Researcher: The target is the glycine cleavage system H protein from Deinococcus geothermalis.

Target sequence: MQTPPELKYAPSHEWLAPDGTVGISDFAQDQLGDVVYVELPEVGRVVTAGETVAVVESVKTASDIYAPASGTIVAVNEQLSGSPELVNQSPYTDGWLFRLDVTEESGELMDAEAYAAANG

Starting minibinder sequence: SLTVAEYFAEQARRFVEEMERDGANREILRRAKEALKKIEDLAREADRERNVEKAKEKERELIEVFRELLKLIRLDNAQ

This is the structural model for those sequences.
């Protein structure tokens, strides 16, 4: 299980990068199985930490993706419309979901060590 | 390389073939085959459409049917 130390992690398995980029963890993509569809938010949407902002679907399940921070959606990963498998293949790089201009982080975010301990 | 519509149509065909091979519930499989036909029709329509906005509308319709197919697969797995 990869848990890059530069990221913060939500209990619901979203990661948040210092630049506001959001995705799901290596643990989460493994639990989902093969991702076949991603529903992404509209750019410009204002969100509150904990709000559902995306959906990731595999043949096994549909998982809600919660905002790990309050802020504004400033970018989405348009590659996922035709290549949703990037979420599995590169969850921390090419498989990113959306980017926030963050105003306030969730109080529930963990560092990589705490996240790995909670899910190991 | 596949267009978005072709990607979903290919996935839908694979899923329905797997459902049939694996002995899916007869009524669920029938509904899944209907969904596949709609997806294939929409994919052909999207591929022929020269207007970008109309093609995107066909892709959105296709994706909605694809998501209904996923629900049918999950329903079958729960039985």
């Amino acid at each position: 299980m990869q848990t890059p130390p530069e990221l913060k992690y939500a209990p619901s398995h979203e990661w948040l990068a210092p630049d506001g980029t959001v995705g799901i963890s290596d643990f989460a993509q493994d639990q989902l199985g093969d991702v076949v569809y991603v529903e992404l938010p509209e750019v410009g949407r204002v969100v509150t930490a904990g709000e559902t902002v995306a959906v990731v679907e595999s043949v096994k399940t549909a998982s809600d993706i919660y905002a790990p921070a309050s802020g504004t959606i400033v970018a989405v990963n348009e590659q996922l419309s035709g290549s949703p498998e990037l979420v599995n293949q590169s969850p921390y790089t090419d498989g990113w979901l959306f980017r926030l201009d963050v105003t306030e982080e969730s109080g529930e975010l963990m560092d990589a060590e705490a996240y790995a301990a909670a899910n190991g | 390389s596949l267009t978005v519509a072709e990607y979903f149509a290919e996935q839908a065909r694979r899923f329905v073939e797997e459902m049939e091979r694996d002995g899916a519930n007869r009524e669920i499989l029938r509904r899944a085959k209907e969904a596949l036909k709609k997806i294939e029709d929409l994919a052909r329509e999207a591929d022929r459409e020269r207007n970008v906005e109309k093609a995107k509308e066909k892709e959105r319709e296709l994706i909605e049917v694809f998501r209904e197919l996923l629900k049918l697969i999950r329903l079958d797995n729960a039985q």

Modeller: All the structures and binding effects we discuss are inferred by computation, not measured.

Researcher: The first round makes Glu18→Asp + Val52→Ala in the binder. What happens?

Modeller: Glu18 in helix 1 and Val52 in helix 3 have no lasting contact with the target. The predicted effect is about neutral. Neither shorter side chain engages the target, which probably explains the indifference. The starting design remains our reference, the best so far, on which each round builds.

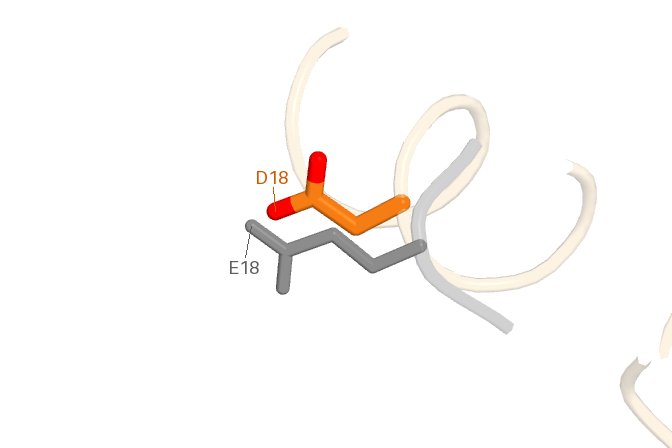
Binder Glu18→Asp, with the old side chain gray and the new one orange; target residues, blue in close-ups, are too distant to appear here. These views use one predicted model apiece and draw its polar contacts as dashes; the description keeps to bonds found in a majority of the models.

Researcher: What about Ile63→Ala + Arg74→Ala?

Modeller: Both lie in helix 3. Ile63 rests against target Tyr37. Arg74 forms a salt bridge with target Glu57, hydrogen-bonds to the target backbone at Ser58 and Thr61, and leans on its Lys60 and Thr61. The predicted effect is strongly negative, and no reliable binding arrangement emerges. Alanine offers neither the bulk nor the charge of the originals, so either replacement could be responsible.

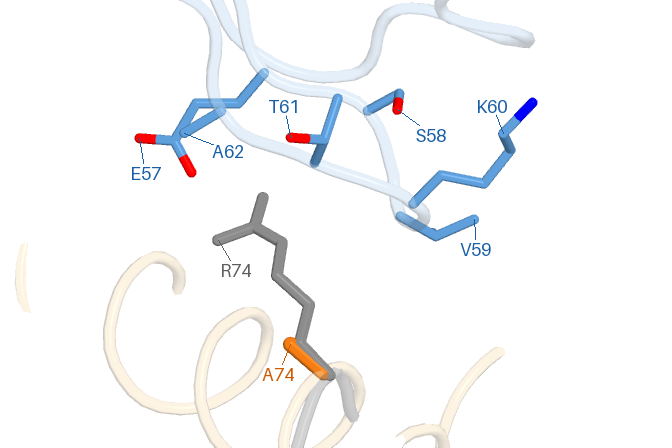
Arg74→Ala, overlaid on the reference pose beside target Glu57, Ser58 and Thr61.

Researcher: How does Tyr7→Met + Ile73→Trp fare?

Modeller: Tyr7 in helix 1 sits against target Pro84, while Ile73 in helix 3 only grazes target Val59. This pair has a large negative predicted effect and leaves the binder's placement uncertain. Aromatic rings fit well against proline, and methionine may lose that fit; the bulky tryptophan could also crowd the edge of the interface.

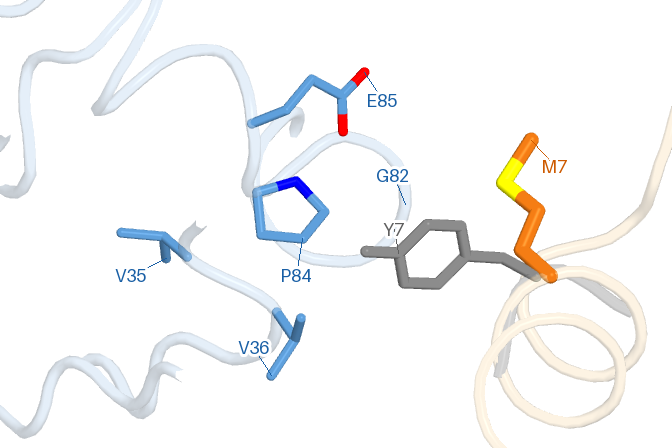
Tyr7→Met, overlaid on the reference pose near target Val36, Gly82 and Pro84.

Researcher: And Phe15→Leu + Ala46→Val?

Modeller: Phe15 in helix 1 touches target Val36 and Val59; Ala46 in helix 2 has no stable target contact. The predicted effect is positive, so this becomes the reference. Leu15 just brushes target Val59, and Val46 stays out of contact. Elsewhere, binder Tyr7 and Arg74 gain hydrogen bonds to the target backbone, at Val36 and Val59 respectively. The smaller leucine may let its neighbours settle better, but its contribution cannot be separated from valine's.

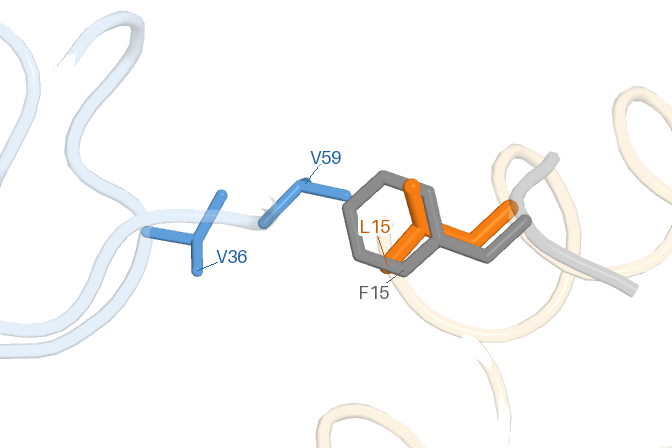
Phe15→Leu beside target Val36 and Val59.

Researcher: What comes of Tyr7→Trp + Arg67→Val?

Modeller: Tyr7 now lies against target Gly82 and Pro84, besides bonding to the Val36 backbone. Arg67 in helix 3 contacts target Tyr37 and forms salt bridges with target Glu39 and Glu57. The prediction is sharply negative, with no dependable pose. Tryptophan lacks tyrosine's hydroxyl and valine cannot pair with glutamates, so lost polar interactions are a plausible cause.

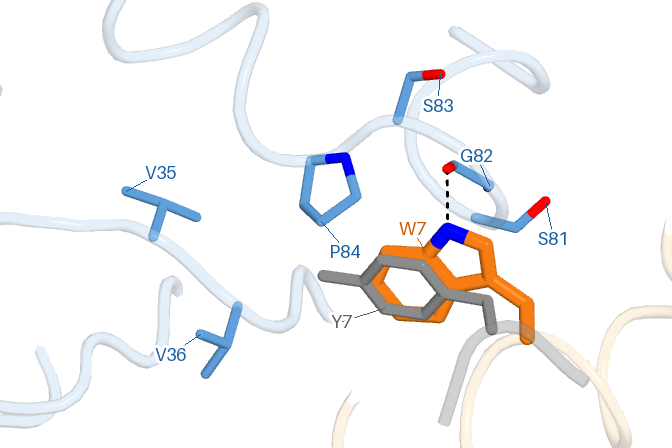
Tyr7→Trp near target Val36, Gly82 and Pro84.

Researcher: What does Arg67→His + Arg74→Lys do?

Modeller: Both arginines pair with target Glu57, and Arg67 also reaches target Glu39. The predicted effect is very negative, and the new contacts cannot be assigned. Histidine is shorter and mostly uncharged. Lysine keeps the charge but lacks arginine's flat guanidinium group, which can donate hydrogen bonds in several directions. Reach and geometry may therefore matter alongside charge.

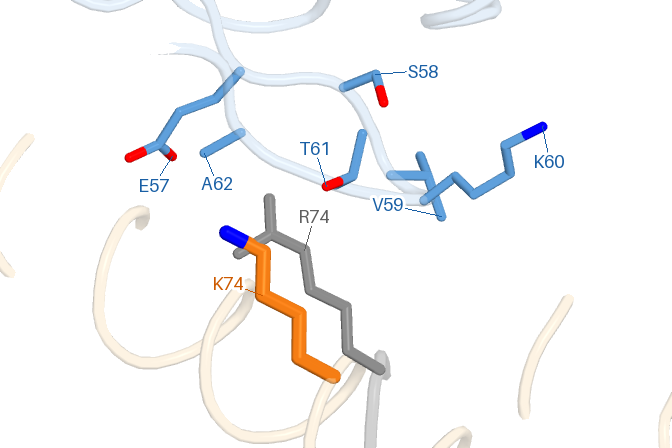
Arg74→Lys beside the target stretch from Glu57 to Ala62.

Researcher: The next round is Thr3→Ser + Asp76→Asn. What changes?

Modeller: Neither Thr3, in the binder's opening loop, nor Asp76, in helix 3, consistently touches the target. Predicted binding is essentially unchanged, and the reference stays. The new residues also make no regular contact. Binder Arg74 loses its hydrogen bond to target Val59, suggesting that this particular bond is dispensable.

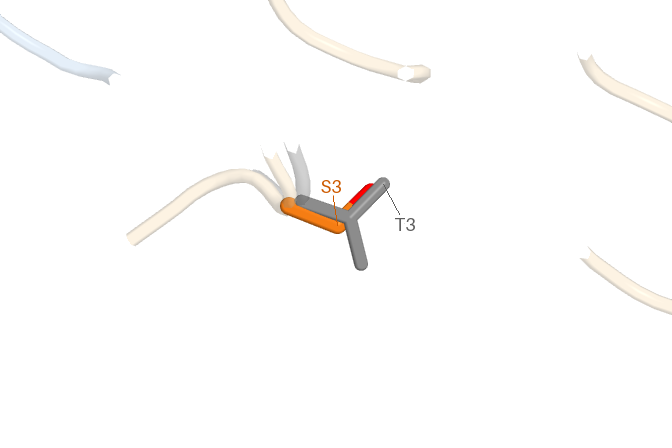
Thr3→Ser, with no target residue near enough to show.

Researcher: And Phe8→His + Arg74→Ile?

Modeller: Phe8 in helix 1 meets target Tyr37, while Arg74 holds target Glu57 and the backbone just beyond it. A large negative effect is predicted, without a trustworthy pose. Isoleucine's side chain can form neither salt bridges nor hydrogen bonds, and histidine's smaller, more polar ring may suit the tyrosine less well.

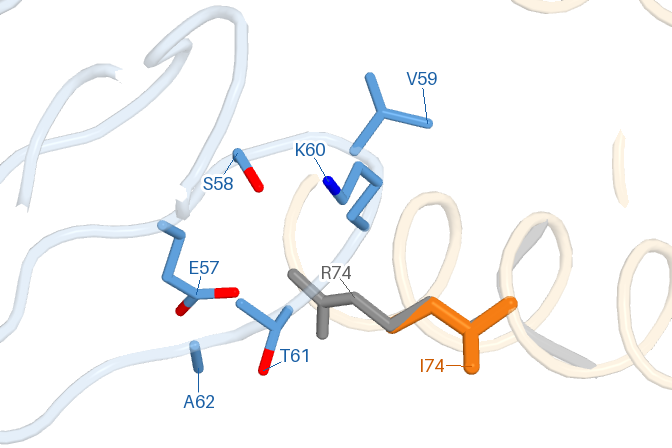
Arg74→Ile, overlaid on the reference pose near target Glu57, Val59 and Thr61.

Researcher: How about Phe8→Asp + Ile63→Leu?

Modeller: Both original residues press against target Tyr37. The predicted effect is heavily negative, and the binder finds no convincing placement even with its interface arginines intact. Aspartate puts a charge where an aromatic ring was, on a binder facing an acidic site, which is probably costly. Leucine stays hydrophobic, though its different branching could contribute.

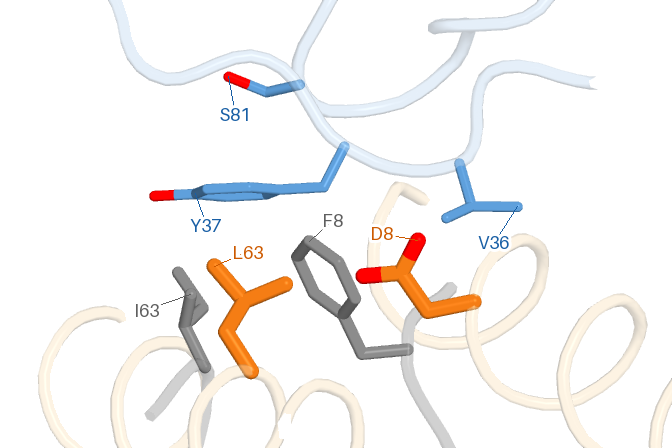
Phe8→Asp + Ile63→Leu with target Val36, Tyr37 and Ser81.

Researcher: What happens with Thr3→Ser + Glu18→Asp?

Modeller: Neither position has a persistent target partner. The prediction comes out about neutral, so neither replacement is kept. Both new residues remain out of steady contact, and the bond from binder Arg74 to target Val59 again disappears at no evident cost.

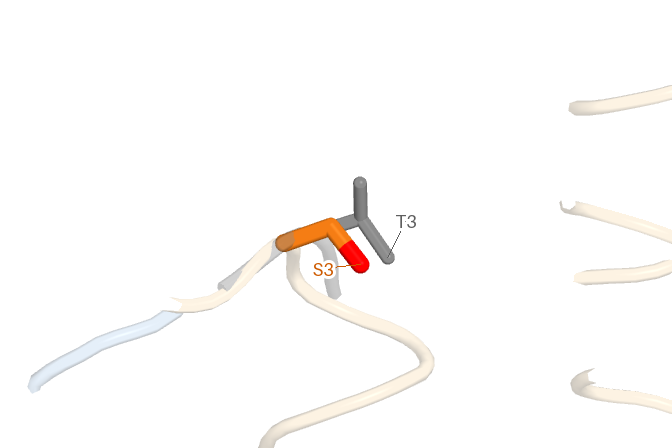
Thr3→Ser, with the target too far away to be drawn.

Researcher: What about Tyr7→Met + Arg74→Tyr?

Modeller: Both originals hydrogen-bond to the target backbone, Tyr7 at Val36 and Arg74 at Ser58, Val59 and Thr61. Here the predicted effect is strongly negative, and the complex is too uncertain to read contacts from. Methionine has no hydroxyl to donate a bond, and a neutral tyrosine probably cannot stand in for arginine beside target Glu57.

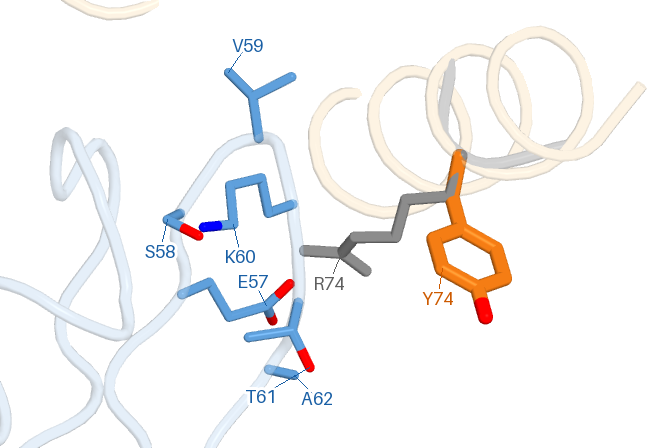
Arg74→Tyr, superimposed on the reference pose by target Glu57, Ser58 and Thr61.

Researcher: And Tyr7→Ala + Arg74→Asn?

Modeller: Besides those backbone bonds, Tyr7 covers target Gly82 and Pro84, and Arg74 lies along target Lys60 and Thr61. The pair is predicted to have a large negative effect, with no well-defined pose. Alanine removes the ring entirely. Asparagine can hydrogen-bond, but it is uncharged and likely too short to reach arginine's partners.

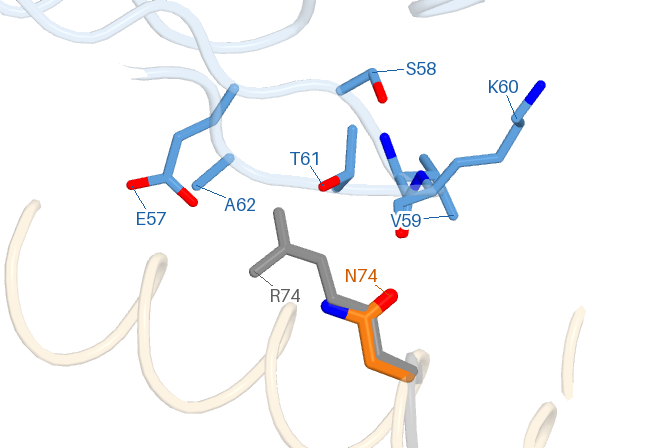
Arg74→Asn, superimposed on the reference pose by target Glu57, Lys60 and Thr61.

Researcher: How does Phe66→Tyr + Arg67→Lys turn out?

Modeller: Phe66 in helix 3 rests on target Val36, and Arg67 engages target Tyr37, Glu39 and Glu57. The predicted effect is severely negative, and the binding mode is unresolved. Although both replacements are conservative, the added hydroxyl may be awkward in a hydrophobic contact, and lysine may not span the glutamates.

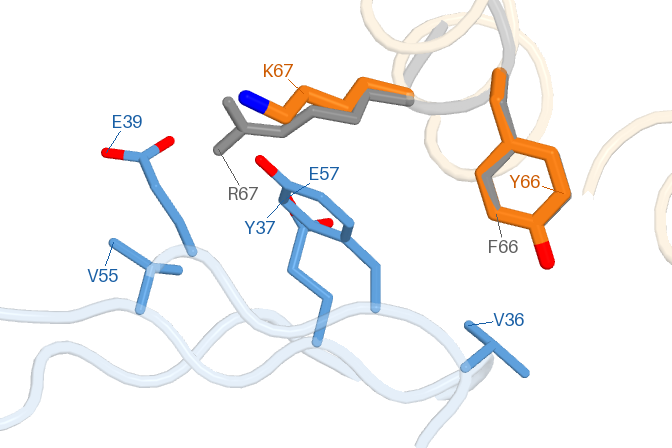
Phe66→Tyr + Arg67→Lys, overlaid on the reference pose with target Val36, Tyr37, Glu39 and Glu57.

Researcher: What follows from Leu70→Asn + Arg74→Met?

Modeller: Leu70 in helix 3 touches target Val36 and Glu57, the latter being Arg74's salt-bridge partner. The prediction is strongly negative and offers no reliable placement. Asparagine brings polarity to a hydrophobic contact, while methionine removes charge from a polar one; either mismatch could explain it.

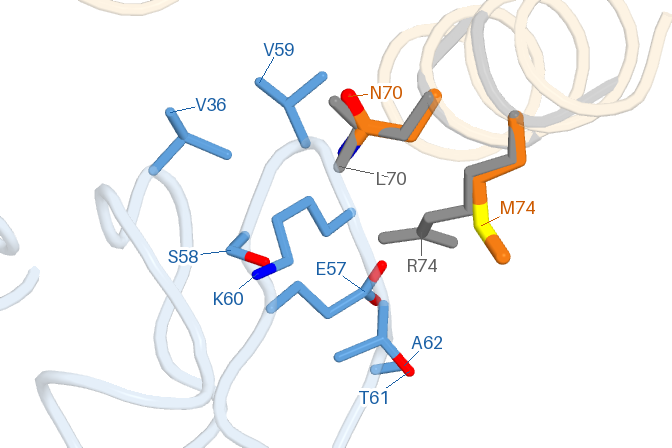
Leu70→Asn + Arg74→Met, overlaid on the reference pose near target Val36, Glu57 and Thr61.

Researcher: And Val4→Pro + Gln11→Met?

Modeller: Both are in helix 1, where Val4 touches target Ser81 and Gln11 has no steady partner. The predicted effect is positive, making this the new reference. Pro4 keeps the Ser81 contact and Met11 now reaches target Val36, although binder Arg74 loses its bond to target Val59. Methionine plausibly extends the hydrophobic patch, and proline is often comfortable at the start of a helix, but neither can be credited alone.

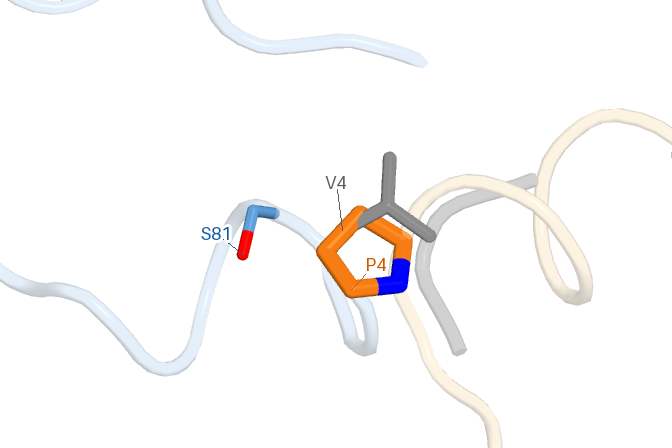
Val4→Pro beside target Ser81.

Researcher: What about Asp47→Leu + Glu68→Ala?

Modeller: Asp47 in helix 2 and Glu68 in helix 3 make no sustained target contact. A positive effect is predicted, and both replacements are kept. Leu47 and Ala68 make none either, so contacts do not explain the gain. Less negative charge facing an acidic target, or more stable helices, are possibilities.

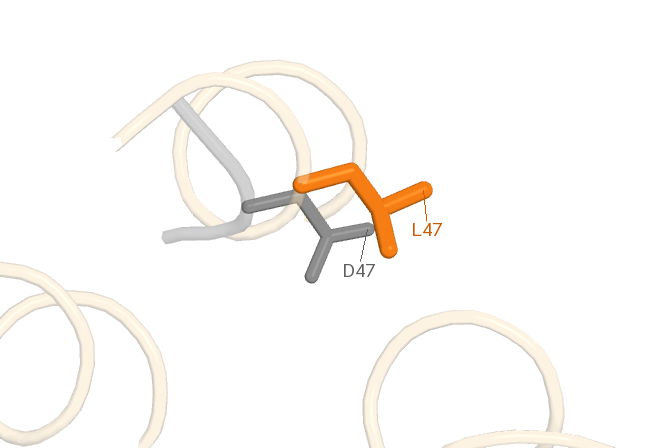
Asp47→Leu, with no target residue close enough to appear.

Researcher: Which design is best overall?

Modeller: The one carrying Val4→Pro + Gln11→Met + Phe15→Leu + Ala46→Val + Asp47→Leu + Glu68→Ala. Relative to the start, the predicted effect is strongly positive, and its interface is modelled with confidence.

Final sequence: SLTPAEYFAEMARRLVEEMERDGANREILRRAKEALKKIEDLAREVLRERNVEKAKEKERELIEVFRALLKLIRLDNAQ

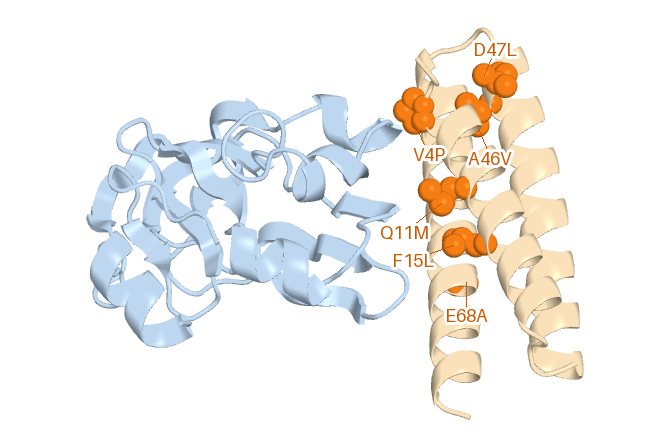
The final complex, with the target pale blue, the binder pale orange and side chains that differ from the start as orange spheres.

Researcher: What does this target want from a binder?

Modeller: The predictions favor hydrophobic cover from helices 1 and 3. Binder Met11, Phe66 and Leu70 meet target Val36; binder Phe8 and Ile63 meet target Tyr37; and binder Leu15 meets target Val59. Position 7 appears to suit tyrosine, whose ring lies on target Gly82 and Pro84 while it bonds to the Val36 backbone. Nearby, the compact binder Pro4 touches target Ser81.

They also favor arginine at binder positions 67 and 74, the former pairing with target Glu39 and Glu57, the latter with Glu57 and the backbone of Ser58 and Thr61. Every round that replaces either, even with lysine, is strongly negative, though paired replacements leave individual costs uncertain. The predictions argue against disturbing those arginines or Tyr7, and against adding polarity to the hydrophobic patch. They favor keeping that core while adjusting positions around it and away from the interface.